Engineer: The target is the exodeoxyribonuclease 7 small subunit from Eubacteriales: MPKSKEPEMTYEAAMTELRQTVAKLSEGKATLDESLKLYERGIELVGICEKRLNEVTARIEAVNKANGTTDPLNISETGV

The starting antibody Fv, numbered sequentially along each chain, is: VH: EVQLVESGGGLVKPGGSLRLSCAASGYNIIVASMHWVRQAPGKGLEWIGYIKPVKDETHYNEKFKTRFTISVDKAKNSAYLQMNSLRAEDTAVYYCTRGFGFDGPLAYWGQGTLVTVSS VL: DIQMTQSPSSLSASVGDRVTITCRASEDVDGDLAWYQQKPGKVPKLLIYDADTFQTGVPSRFSGTGSGTDYTLTISSLQPEDVATYFCQQNYYEPWTFGQGTKLEIK

Analyst: Every structure and outcome here is a computed prediction, and none is a measurement.

Engineer: With H: and L: marking the antibody's heavy and light chains, and target residues unprefixed, what do H:glycine 99 to isoleucine and H:phenylalanine 102 to leucine do?

Analyst: H:Gly99 grazes Glu50, and H:Phe102 rests on Ile43 and Glu44. Predicted affinity is about unchanged, so the starting design remains the current lead. H:Leu102 keeps Glu44 and reaches Glu6, perhaps offsetting the salt bridges H:Asp103 loses.

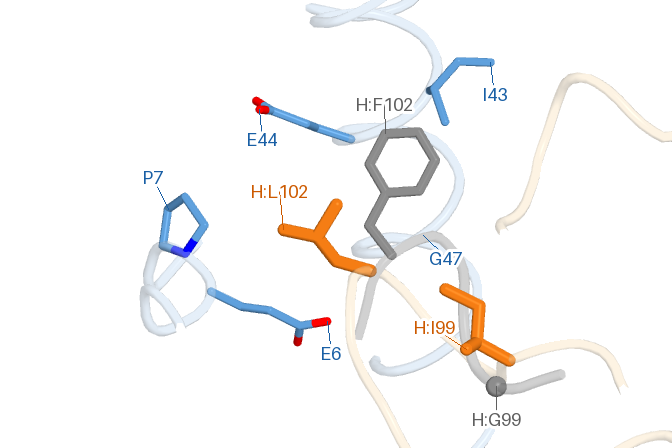
H:phenylalanine 102 to leucine and H:glycine 99 to isoleucine near Glu6, Ile43 and Glu44, with old side chains gray, new ones orange and target residues blue. Here and below, any dashes link polar atoms that lie close in one sampled model; only those that persist from model to model count as bonds in the text.

Engineer: What about H:phenylalanine 100 to tryptophan, L:aspartate 32 to alanine and L:tryptophan 96 to isoleucine?

Analyst: H:Phe100 lies against Glu50, Lys51 and Asn54, L:Asp32 pairs with Lys3 and Lys5, and L:Trp96 has no stable contact. This variant is predicted to strengthen binding and becomes the current lead. In a shifted pose, H:Trp100 covers Lys51, Asn54 and Glu55, while neither new light-chain residue holds a contact. The broader ring may suit this helical surface, though its effect is not isolated.

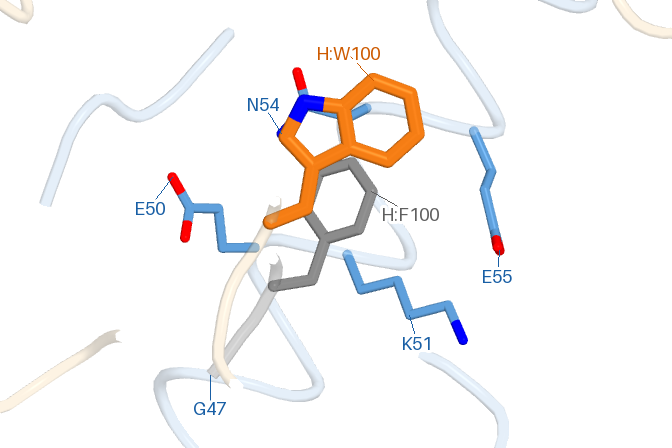
H:phenylalanine 100 to tryptophan beside Glu50, Lys51, Asn54 and Glu55.

Engineer: And H:arginine 98 to asparagine with L:asparagine 91 to glutamate?

Analyst: H:Arg98 forms a salt bridge with Glu50, and L:Asn91 brushes Lys3. Predicted affinity is far lower. No reliable pose emerges, so blaming the missing charge pair is only an inference.

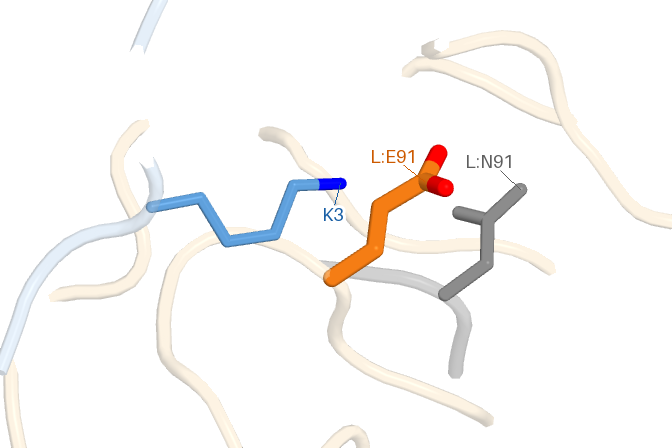
L:asparagine 91 to glutamate near Lys3.

Engineer: How do H:valine 31 to threonine, H:tryptophan 100 to leucine and H:phenylalanine 102 to tyrosine fare?

Analyst: H:Val31 touches Val46, H:Trp100 covers Lys51, Asn54 and Glu55, and H:Phe102 meets Ile43, Glu44 and Gly47. The variant underperforms in silico. H:Thr31 keeps Val46, but H:Leu100 loses Glu55 and H:Tyr102 only skims Ile43. Thinner packing by CDR-H3 is a likely cause.

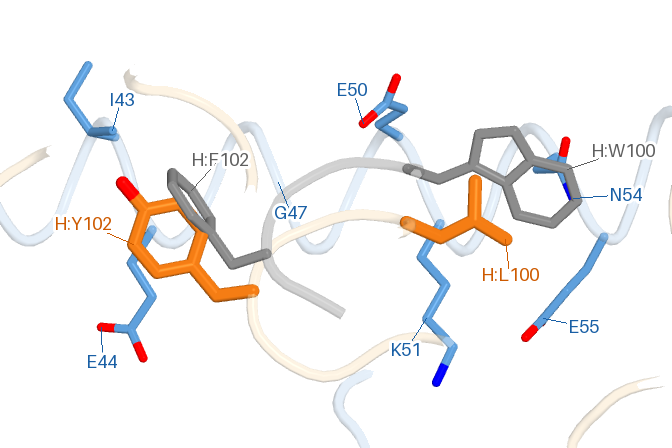
H:tryptophan 100 to leucine and H:phenylalanine 102 to tyrosine near Ile43, Lys51 and Glu55.

Engineer: What follows from L:aspartate 30 to asparagine, L:tyrosine 49 to aspartate and L:phenylalanine 54 to proline?

Analyst: Framework residue L:Tyr49 leans on Glu55, while L:Asp30 grazes Lys5 and L:Phe54 grazes Ala58. These substitutions are predicted to weaken binding. L:Asn30 gains a backbone hydrogen bond with Lys5 and L:Asp49 pairs with Lys51, but the pose shifts. Losing the contacts of H:Gly101 with Glu50 and H:Phe102 with Glu44 may outweigh those gains.

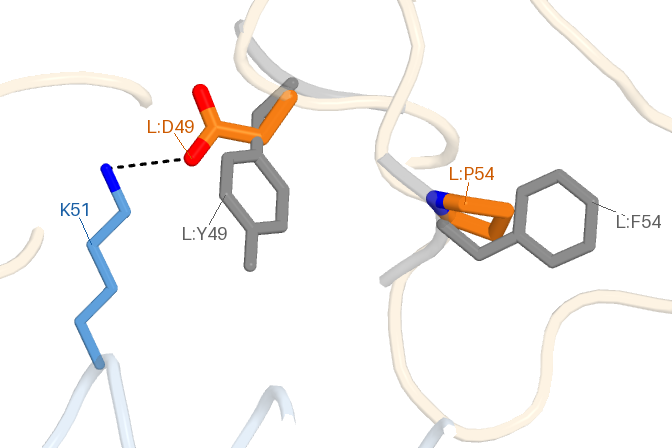
L:tyrosine 49 to aspartate and L:phenylalanine 54 to proline with Lys51, the old binder overlaid on the new pose.

Engineer: What about H:valine 54 to leucine, H:glycine 99 to arginine, H:phenylalanine 102 to glutamine and L:tyrosine 93 to phenylalanine?

Analyst: H:Val54 and H:Phe102 share Ile43, while H:Gly99 skims Glu50 and L:Tyr93 skims Pro2. Predicted affinity is lower. H:Leu54 adds Tyr39 and Glu40, but H:Gln102 gives up the ring's contacts with Glu44 and Gly47, suggesting that a polar side chain fits poorly there.

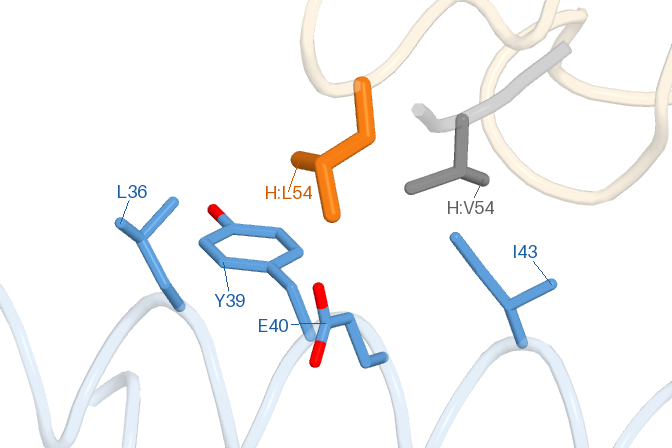
H:valine 54 to leucine beside Tyr39, Glu40 and Ile43.

Engineer: And H:valine 31 to threonine, H:arginine 98 to histidine, L:asparagine 91 to glutamate and L:tyrosine 92 to aspartate?

Analyst: H:Val31 meets Val46, H:Arg98 pairs with Glu50, and both light-chain residues brush the target's N-terminus. This set is predicted to diminish binding sharply, leaving no dependable pose. Histidine, mostly neutral, probably cannot replace arginine's charge, though the new acids may also contribute.

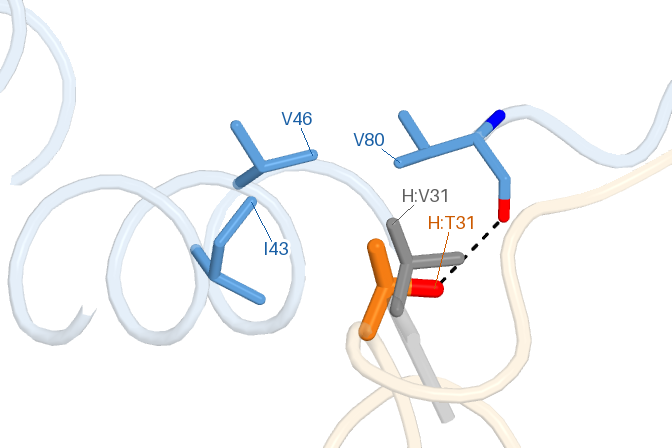
H:valine 31 to threonine near Ile43 and Val46.

Engineer: What happens with H:isoleucine 30 to valine and H:lysine 52 to valine?

Analyst: H:Ile30 sits on Ile43, and H:Lys52 has no lasting contact. The pair outperforms in silico and joins the current lead. H:Val30 keeps Ile43, H:Val52 grazes Met1, and nearby H:Val54 gains Tyr39 and Glu40. That packing may outweigh the lost salt bridge between H:Lys55 and Glu40.

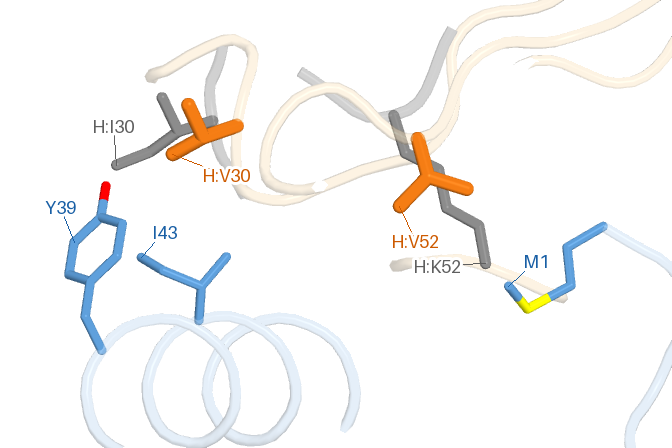
H:isoleucine 30 to valine and H:lysine 52 to valine with Met1, Tyr39 and Ile43.

Engineer: How about L:aspartate 50 to glutamate and L:tyrosine 92 to asparagine?

Analyst: L:Asp50 pairs with Lys3 near the like-charged Glu55, and L:Tyr92 holds Lys5 through packing and a backbone hydrogen bond. Binding is predicted to weaken. L:Glu50 keeps the salt bridge, but L:Asn92 merely brushes Pro2, so losing Lys5 without a replacement may be the cost.

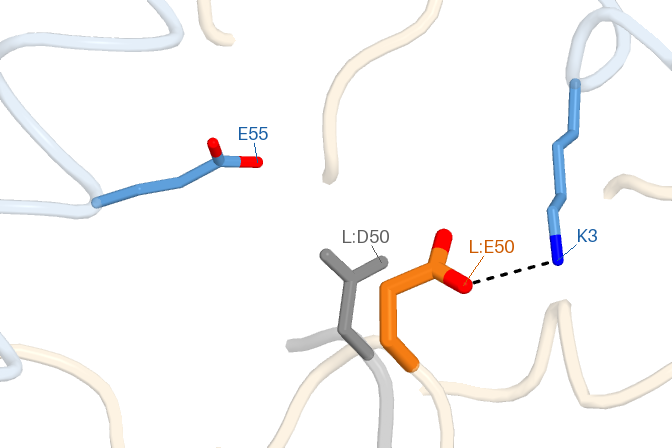
L:aspartate 50 to glutamate near Lys3 and Glu55.

Engineer: And H:valine 30 to isoleucine, H:valine 52 to isoleucine, H:proline 105 to isoleucine and L:tyrosine 92 to asparagine?

Analyst: H:Val30 touches Ile43, H:Val52 grazes Met1, H:Pro105 has no stable partner, and L:Tyr92 holds Lys5. The combination is predicted to boost binding and becomes the current lead. The pose shifts: H:Ile30 meets Tyr39, H:Ile105 skims Lys51, L:Asn92 lies against Lys3, and H:Gly104 bonds backbone to backbone with Pro2. The value of L:Asn92 apparently depends on its surroundings.

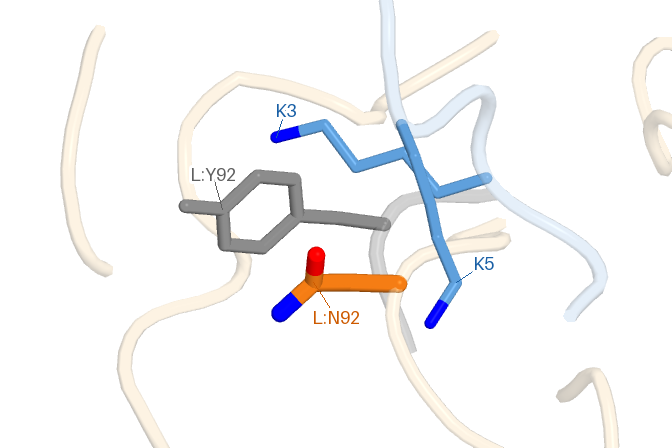
L:tyrosine 92 to asparagine beside Lys3 and Lys5.

Engineer: What do H:glycine 101 to alanine, H:aspartate 103 to serine, L:glutamine 55 to isoleucine and L:asparagine 91 to glycine do?

Analyst: H:Gly101 grazes Gly47, and H:Asp103 grazes Pro2 and Lys51. L:Gln55 hydrogen-bonds to Asn54, and L:Asn91 to the backbones of Pro2 and Lys3. Predicted affinity is much lower, with no trustworthy pose. Removing two hydrogen-bonding amides is a plausible reason.

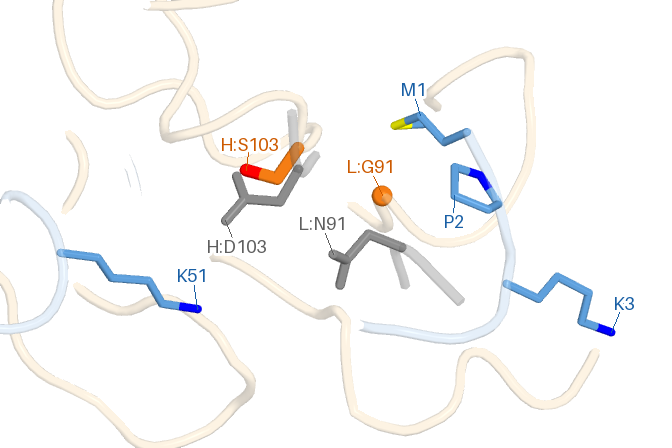
L:asparagine 91 to glycine and H:aspartate 103 to serine near Pro2, Lys3 and Lys51.

Engineer: What about H:aspartate 103 to phenylalanine, L:threonine 53 to lysine, L:threonine 56 to leucine and L:asparagine 91 to glutamate?

Analyst: H:Asp103 skims Pro2 and Lys51, L:Thr53 skims Glu55, L:Thr56 rests on Thr57 and Ala58, and L:Asn91 holds Pro2 and Lys3. The variant underperforms badly in silico. H:Phe103 packs widely, reaching Ile48, but L:Glu91 trades Pro2 and Lys3 for Ser4, and H:Gly104 releases Pro2. Extra packing seemingly cannot replace those backbone bonds.

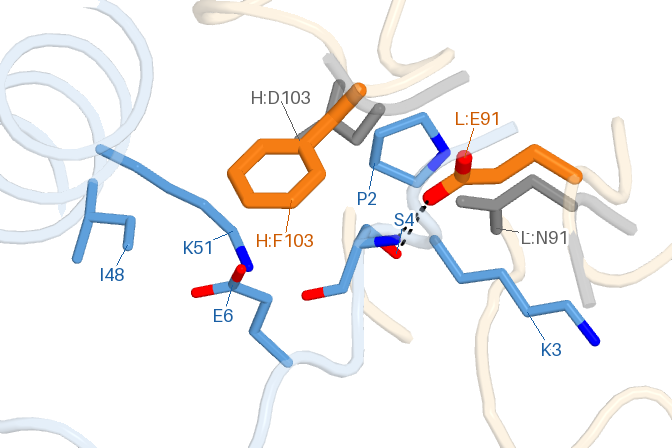
H:aspartate 103 to phenylalanine and L:asparagine 91 to glutamate among Pro2, Lys3, Ser4 and Ile48.

Engineer: And H:valine 31 to leucine, H:tyrosine 108 to methionine, L:threonine 53 to aspartate and L:glutamate 94 to threonine?

Analyst: The first three lightly touch Ile43, Glu50 and Glu55 respectively, and L:Glu94 lies against Pro2. Binding is predicted to weaken greatly. In a shifted pose, L:Thr94 gains a backbone bond with Pro2, but H:Gly104 loses its own and L:Asp30 loses its bonds to Lys3. L:Asp53 also sits against Glu55, where repulsion is likely.

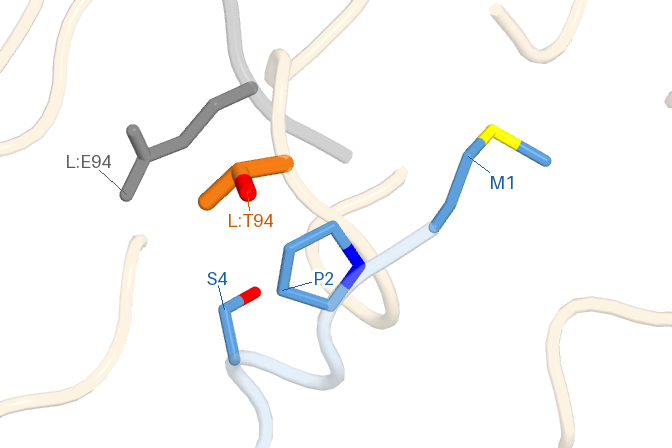
L:glutamate 94 to threonine near Met1, Pro2 and Ser4.

Engineer: How do H:valine 54 to isoleucine, H:tryptophan 100 to phenylalanine, L:alanine 32 to aspartate and L:asparagine 91 to aspartate fare?

Analyst: H:Val54 covers Tyr39, Glu40 and Ile43, and H:Trp100 covers Glu50, Lys51 and Asn54. L:Ala32 meets Lys3, and L:Asn91 holds Pro2 and Lys3. Predicted affinity is far lower. H:Phe100 keeps the same partners and H:Ile54 loses Ile43, while neither aspartate engages Lys3, which points to a loosened N-terminus.

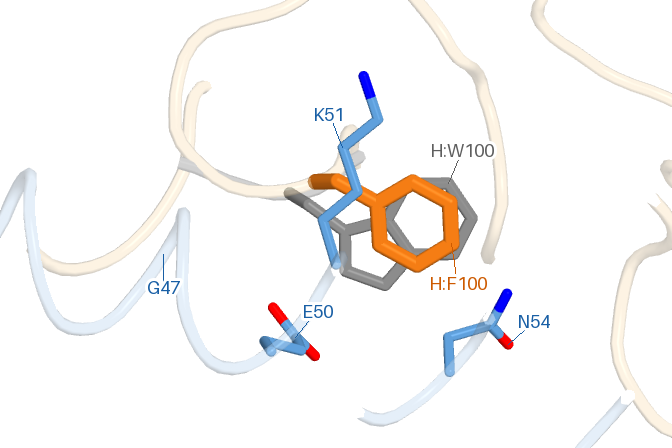
H:tryptophan 100 to phenylalanine beside Glu50, Lys51 and Asn54.

Engineer: What comes of H:valine 31 to leucine, H:aspartate 103 to phenylalanine, H:isoleucine 105 to alanine and L:phenylalanine 54 to alanine?

Analyst: The heavy-chain residues make glancing contacts among Ile43, Pro2 and Lys51, while L:Phe54 covers Ala58 and Ala62. The substitutions are predicted to diminish binding markedly. H:Phe103 reaches Ser4, Lys5 and Pro7, but the new alanines touch almost nothing, and contacts with Lys3 are lost. Both losses may matter.

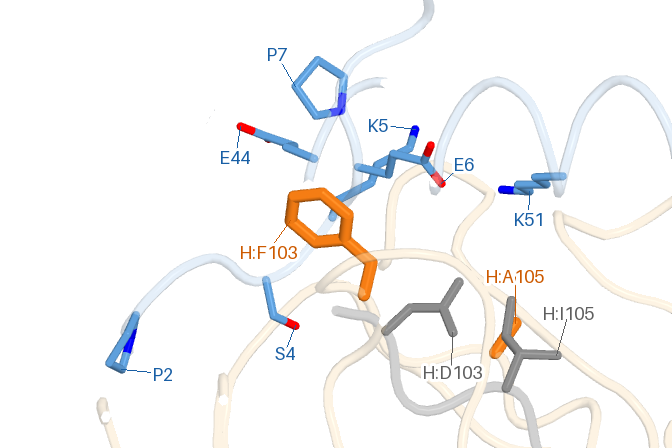
H:aspartate 103 to phenylalanine and H:isoleucine 105 to alanine near Ser4, Lys5, Pro7 and Lys51.

Engineer: Which design is best overall?

Analyst: The current lead, which differs from the start by H:Ile52, H:Trp100, H:Ile105, L:Ala32, L:Asn92 and L:Ile96. Its predicted affinity is far higher, and its interface is modelled with moderate confidence: VH: EVQLVESGGGLVKPGGSLRLSCAASGYNIIVASMHWVRQAPGKGLEWIGYIIPVKDETHYNEKFKTRFTISVDKAKNSAYLQMNSLRAEDTAVYYCTRGWGFDGILAYWGQGTLVTVSS VL: DIQMTQSPSSLSASVGDRVTITCRASEDVDGALAWYQQKPGKVPKLLIYDADTFQTGVPSRFSGTGSGTDYTLTISSLQPEDVATYFCQQNNYEPITFGQGTKLEIK

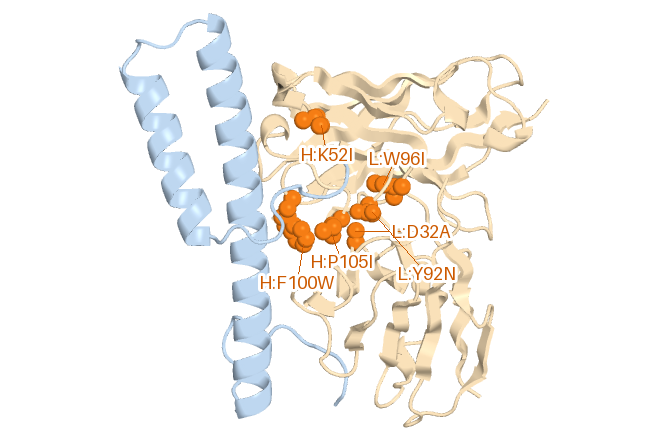
The whole final complex, target pale blue and binder pale orange, with side chains that differ from the start as orange spheres.

Engineer: What does this target want from a binder?

Analyst: No substitution appears alone, so individual roles are inferred. Along the helical surface, the predictions favor aliphatic side chains at H:30 and H:54 around Tyr39, a nonpolar one at H:102, tryptophan at H:100, and arginine at H:98 opposite Glu50. L:Gln55 supplies an amide for Asn54, and L:Phe54 a ring over Ala58 and Ala62.

At the N-terminal loop, they favor backbone hydrogen bonds to Pro2 and Lys3, with neutral asparagine at L:91 and a small residue at L:32. They disfavor acids or glycine at L:91, polar groups at H:102, phenylalanine at H:103 and another acid beside Glu55, even where the variant gains new contacts.